Editing an antibody against a bacterial metallopeptidase family protein

The surface covered by the antibody lay mostly near the start of the target, a bacterial protein of the metallopeptidase family. It ran along a helical stretch, through a short loop and onto a strand, and took in another loop from later in the chain. All structures and outcomes here were computed rather than measured, so every effect on binding is a prediction.

Target sequence: MQISDEHFDKLITRAMDELPQEYISGLDNVAIVQADDPTDEQKQKMHIDDHHLLLGLYEGIPLPARGAGYTFVLPDKITLFKHPLLKVSHDEHEFFEQVKRTLWHEMAHFYGLSHSDMDRLQQKNS

Starting antibody variable domains: VH: QVQLQQPGAELVKPGASVKVSCKASGYSFTRYIMYWVKQRPGQGLEWIGRINAGRGKTNYNQKFKGKATLTVDKSSSTAYMQLSSLTSEDSAVYYCAIGYMGRASYLEYWGQGTSVTVSS VL: DIVMTQSQKFMSTSVGDRVSVTCKASQNIGDNVAWYQQKPGQSPKALIYSASIRASGVPDRFTGSGSGTDFTLTISNVQSEDLAEYFCQQQASTLLTFGAGTKLELK

Residues are numbered sequentially along each chain, not by an antibody convention. CDR-H1 to CDR-H3 and CDR-L1 to CDR-L3 are the heavy-chain and light-chain binding loops. The starting design, which was the first running best, could not be placed reliably on the target, so its residues had no dependable contacts.

Round 1 paired heavy-chain G102L, in CDR-H3, with light-chain Y49A, in the framework. Our calculations indicated that the pair disfavored complex formation with the target. The placement remained uncertain. Leucine restricts a backbone that glycine leaves flexible, and alanine gives up an aromatic ring, so either edit might have been costly.

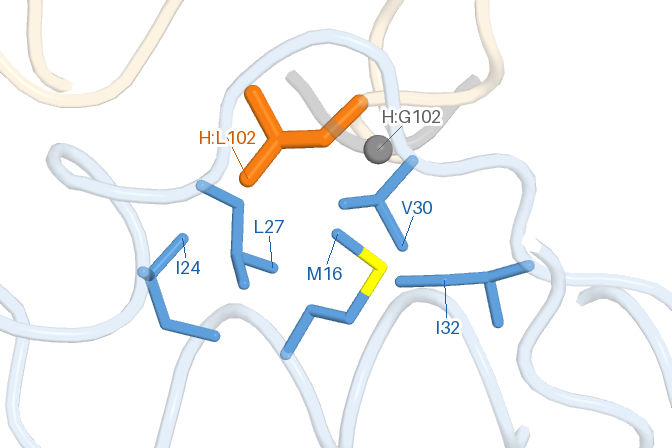
Heavy-chain G102L near target Met16, Ile24, Leu27, Val30 and Ile32, with the old side chain in gray, the new in orange and target residues in blue. In every panel, a dashed line is a polar contact in that particular model; the description keeps to bonds found in a majority of the models.

Round 2 returned to the start with heavy-chain R103V in CDR-H3 and light-chain S56E in CDR-L2. Introducing them brought a predicted decline in binding, and no dependable contacts emerged. Both edits made the antibody more negative, which may have been unfavorable beside the target's acidic helix.

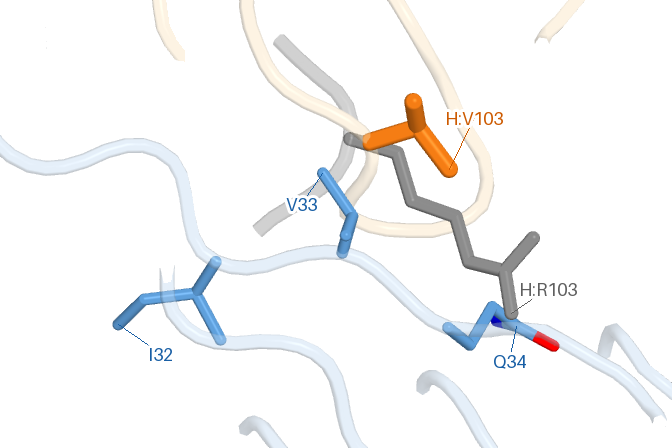
Heavy-chain R103V with target Ile32, Val33 and Gln34, the old binder superimposed on the new pose.

Round 3 shortened two polar side chains through heavy-chain R55A in CDR-H2 and light-chain T94A in CDR-L3. As a variant of the running best, this was predicted to be a weaker binder. Its position was still unresolved, though losing groups able to form hydrogen bonds was a possible cause.

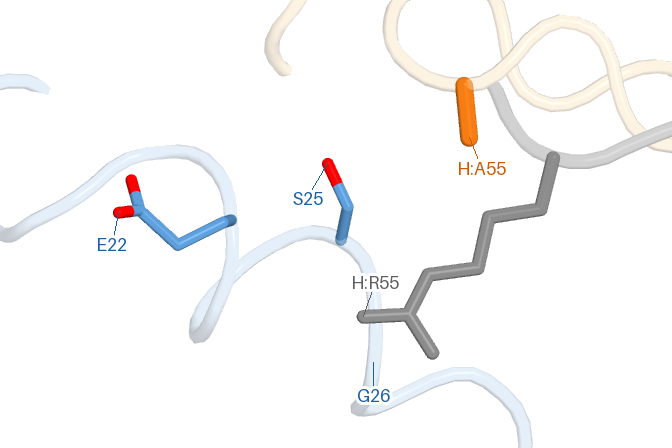
Heavy-chain R55A with target Glu22, Ser25 and Gly26.

Round 4 exchanged two heavy-chain arginines for rings, with R31H in CDR-H1 and R103Y in CDR-H3. Following these edits, the target was expected to be bound worse than by the running best. No trustworthy complex appeared, but lost positive charge was again a plausible reason.

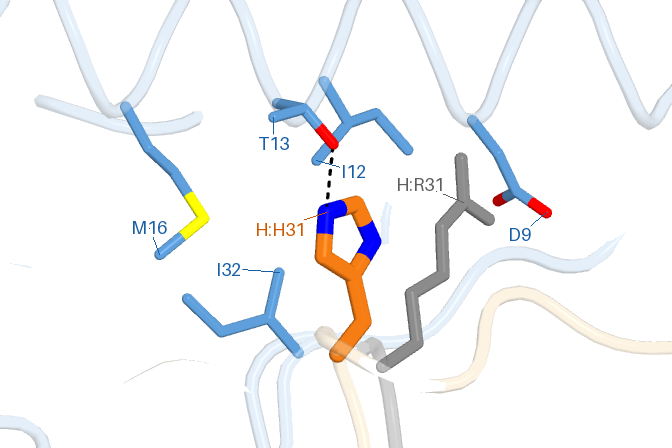
Heavy-chain R31H with target Asp9, Ile12, Thr13, Met16 and Ile32, the old binder superimposed on the new pose.

Round 5 tried light-chain S50P in CDR-L2 and A92Q in CDR-L3, stiffening one loop and adding a longer polar side chain to the other. Predicted binding after these edits was reduced. With the antibody still not firmly placed, contacts could not explain why.

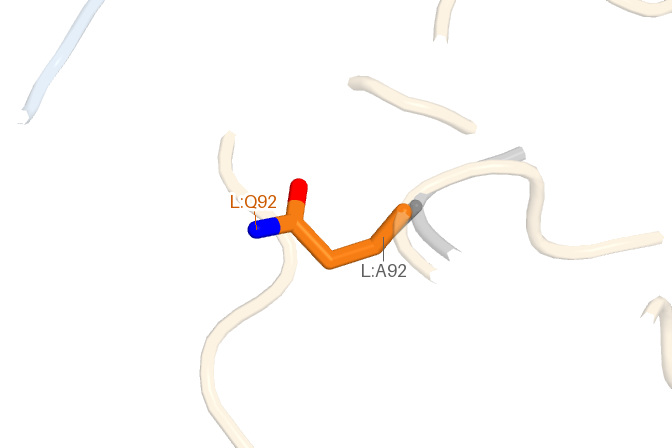
Light-chain A92Q, with the old binder superimposed on the new pose and no target residue near enough to draw.

Round 6 combined heavy-chain N52H in CDR-H2 with light-chain S93M in CDR-L3. The calculations indicated that this combination disfavored complex formation. Both edits enlarged small polar residues, but the model was too uncertain to show whether crowding mattered.

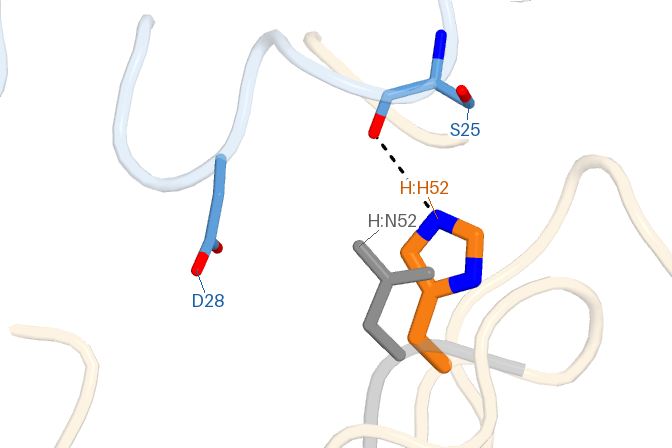
Heavy-chain N52H with target Ser25 and Asp28.

Round 7 made heavy-chain R31Y in CDR-H1 and R50N in CDR-H2. Introducing the pair gave a decline in computed binding, again without a settled position. Every variant so far that removed an arginine had been set aside, suggesting that positive charge was useful, although each had carried a second edit.

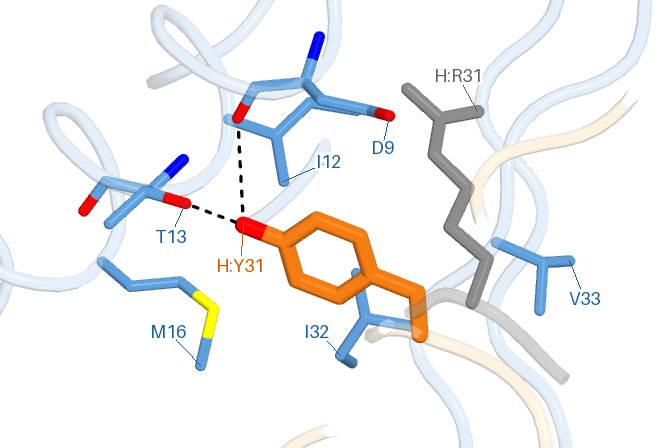
Heavy-chain R31Y with target Asp9, Ile12, Thr13, Met16, Ile32 and Val33, the old binder superimposed on the new pose.

Round 8 swapped one hydrophobic side chain for another at two sites, with heavy-chain M101I in CDR-H3 and light-chain I53L in CDR-L2. This variant was predicted to be a stronger binder and became the running best. The antibody now had a credible position: heavy-chain Ile101 rested against target Ile24, Ser25, Leu27 and Asp28, while light-chain Leu53 met target Val33. Isoleucine is branched and less flexible than methionine, which may have suited this partly hydrophobic patch, but the credit could not be divided between the edits.

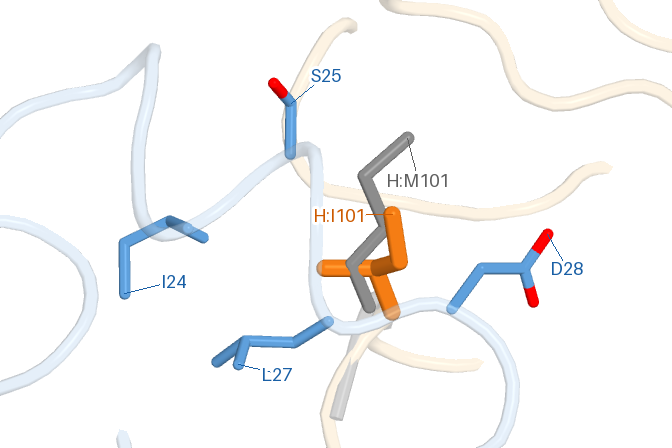
Heavy-chain M101I with target Ile24, Ser25, Leu27 and Asp28.

Round 9 added heavy-chain R55Y and light-chain A92I to that design. Heavy-chain Arg55 had hydrogen-bonded to the backbone of target Glu22 and to Ser25, which it also lay against. Light-chain Ala92 had only grazed target Asn29, Val73, Leu74 and Pro75. Following these edits, the target was expected to be bound far worse than by the running best, and the reliable placement vanished. Tyrosine probably could not reproduce arginine's hydrogen bonds, and isoleucine may have been too large for position 92.

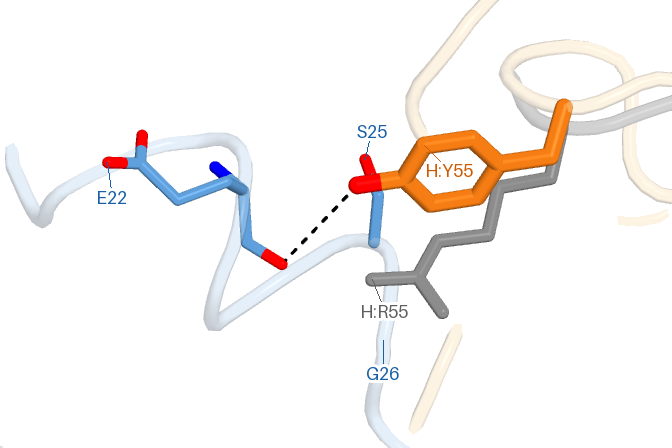
Heavy-chain R55Y with target Glu22, Ser25 and Gly26.

Round 10 paired heavy-chain R103N with light-chain A92L, at the same lightly touching alanine. Heavy-chain Arg103 had formed a salt bridge, a pairing of opposite charges, with target Asp9, and had hydrogen-bonded to the backbones of Asp9 and Ile32. Predicted binding after these edits was sharply reduced, and the complex became uncertain. Asparagine lacks the reach and charge to link helix and strand in that way, a likely cost shared in part by valine and tyrosine earlier. Crowding at position 92 may also have contributed.

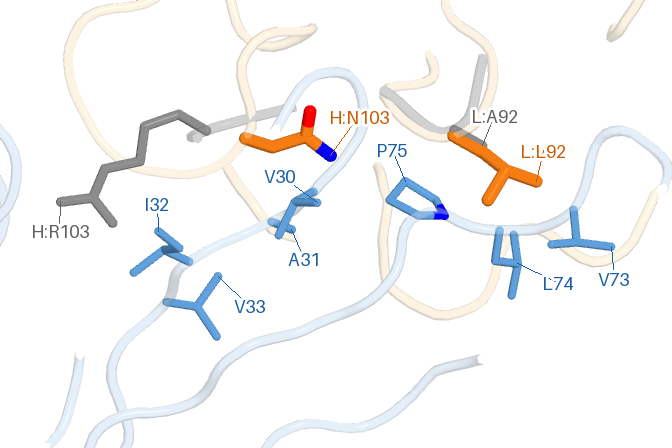
Heavy-chain R103N and light-chain A92L with target Val30 to Val33 and Val73 to Pro75, the variant superimposed on the earlier design's pose.

Round 11 tested heavy-chain N52R and Y100F. Asn52 had just brushed target Ser25 and Asp28. Tyr100, in CDR-H3, had lain against target Thr13, Met16 and Ile24 and hydrogen-bonded to the backbone and side chain of Asp17. Our calculations indicated that the pair strongly disfavored complex formation, and no dependable contacts remained. Phenylalanine lacks tyrosine's hydroxyl, but a bulky arginine at position 52 could have done the damage by crowding the interface. Added positive charge was evidently not enough in itself.

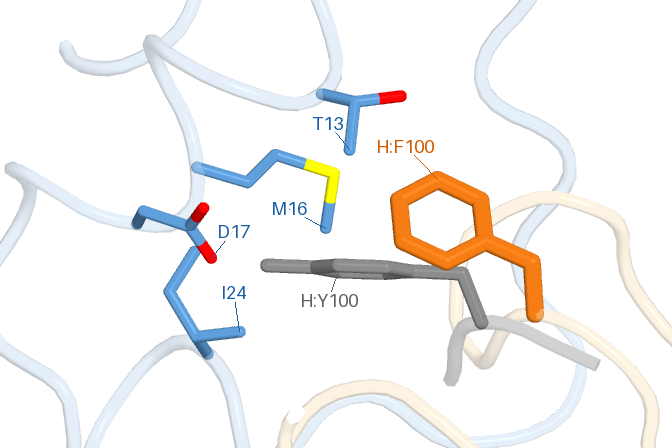
Heavy-chain Y100F with target Thr13, Met16, Asp17 and Ile24.

Round 12 revisited that tyrosine with heavy-chain Y100I, alongside light-chain S56T, whose serine had hydrogen-bonded to target Glu6. Introducing them produced essentially no shift in predicted binding, so the running best stayed. Neither new residue held a consistent contact, and heavy-chain Arg31 lost its hold on target Asp17 and Gln21. These losses did not explain the level outcome. The result did suggest that Tyr100 was dispensable, making N52R the likelier culprit in the previous round.

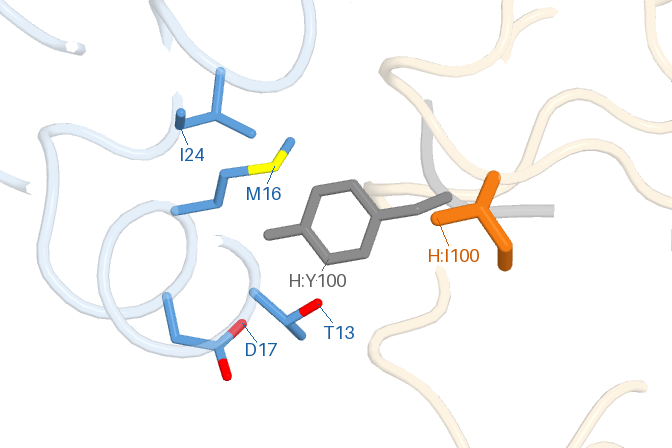
Heavy-chain Y100I with target Thr13, Met16, Asp17 and Ile24.

Round 13 made heavy-chain Y100R and A104L, both in CDR-H3. Tyr100 still held its contacts around target Met16 and Asp17, while Ala104 had touched target Ala31 and Pro75 and shared a backbone hydrogen bond with Val30. As a variant of the running best, this was a stronger binder in the model, and it took over. Arg100 lay against Met16 and formed a salt bridge with Asp17, and Leu104 met Ala31 and Val33. The Val30 bond disappeared, heavy-chain Ile101 left target Ile24 and Asp28, and light-chain Asn32 left target Pro75. Arginine's long stem and charged tip plausibly suited a methionine beside an aspartate, although leucine's larger hydrophobic surface may also have helped.

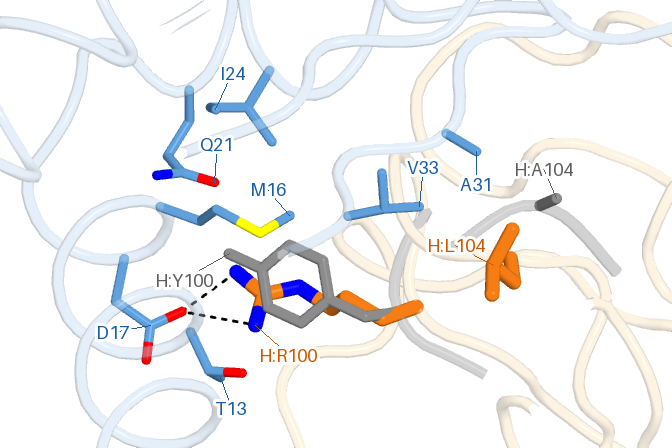
Heavy-chain Y100R and A104L with target Thr13, Met16, Asp17, Gln21, Ile24, Ala31 and Val33.

Round 14 brought heavy-chain G54A in CDR-H2 and S105G in CDR-H3, where neither old residue had kept a regular contact. Following these edits, the target was expected to be bound better than by the running best, and both were kept. Ala54 merely skimmed target Ser25, and Gly105 had no lasting contact. Elsewhere, light-chain Thr94 settled against target Phe72 and Pro75, while heavy-chain Leu104 left Ala31. The benefit may have been indirect, with altered loop flexibility reseating the antibody.

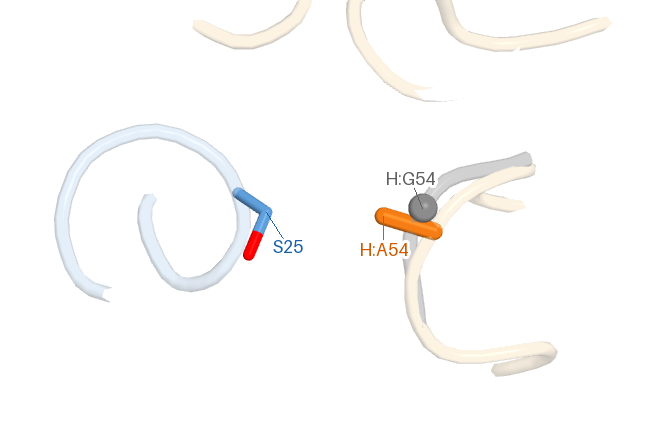
Heavy-chain G54A with target Ser25.

That design was the overall best, with a confidently modelled interface and far better predicted binding than the start. It carried heavy-chain G54A, Y100R, M101I, A104L and S105G, plus light-chain I53L.

Final sequence: VH: QVQLQQPGAELVKPGASVKVSCKASGYSFTRYIMYWVKQRPGQGLEWIGRINAARGKTNYNQKFKGKATLTVDKSSSTAYMQLSSLTSEDSAVYYCAIGRIGRLGYLEYWGQGTSVTVSS VL: DIVMTQSQKFMSTSVGDRVSVTCKASQNIGDNVAWYQQKPGQSPKALIYSASLRASGVPDRFTGSGSGTDFTLTISNVQSEDLAEYFCQQQASTLLTFGAGTKLELK

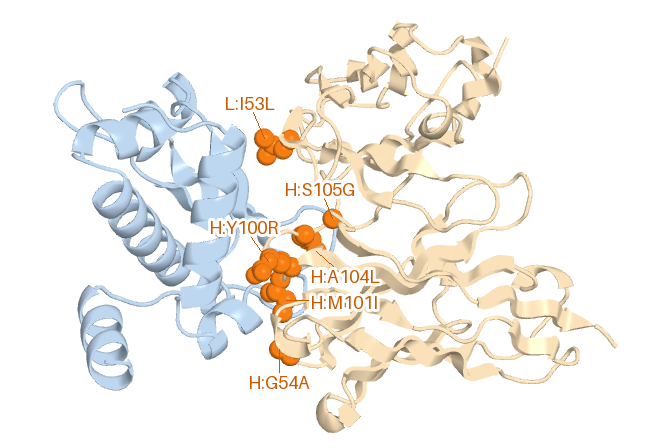
The final complex, with the target in pale blue, the binder in pale orange and side chains that differ from the start as orange spheres.

The predictions favored positive side chains facing the target's acidic residues. In the final model, heavy-chain Arg31 and Arg100 paired with target Asp17, Arg103 with Asp9, and Lys57 with Asp28, while light-chain Arg54 paired with target Glu6. Hydrogen bonds reinforced these links, joining heavy-chain Asn52 and Arg55 to target Ser25, the backbone of heavy-chain Gly102 to that of target Ile32, and light-chain Tyr49 to target Asp9.

They also favored medium-sized side chains for packing: heavy-chain Ile101 against target Ser25 and Leu27, heavy-chain Leu104 against Asn29 and Pro75, light-chain Thr94 against Phe72 and Pro75, and light-chain Leu53, by now, against Asp5, Glu6 and Asp9. They argued against replacing heavy-chain Arg31, Arg55 or Arg103, and against enlarging heavy-chain Asn52 and Gly102 or light-chain Ala92. Because every round changed two residues, these preferences remain inferences from paired edits.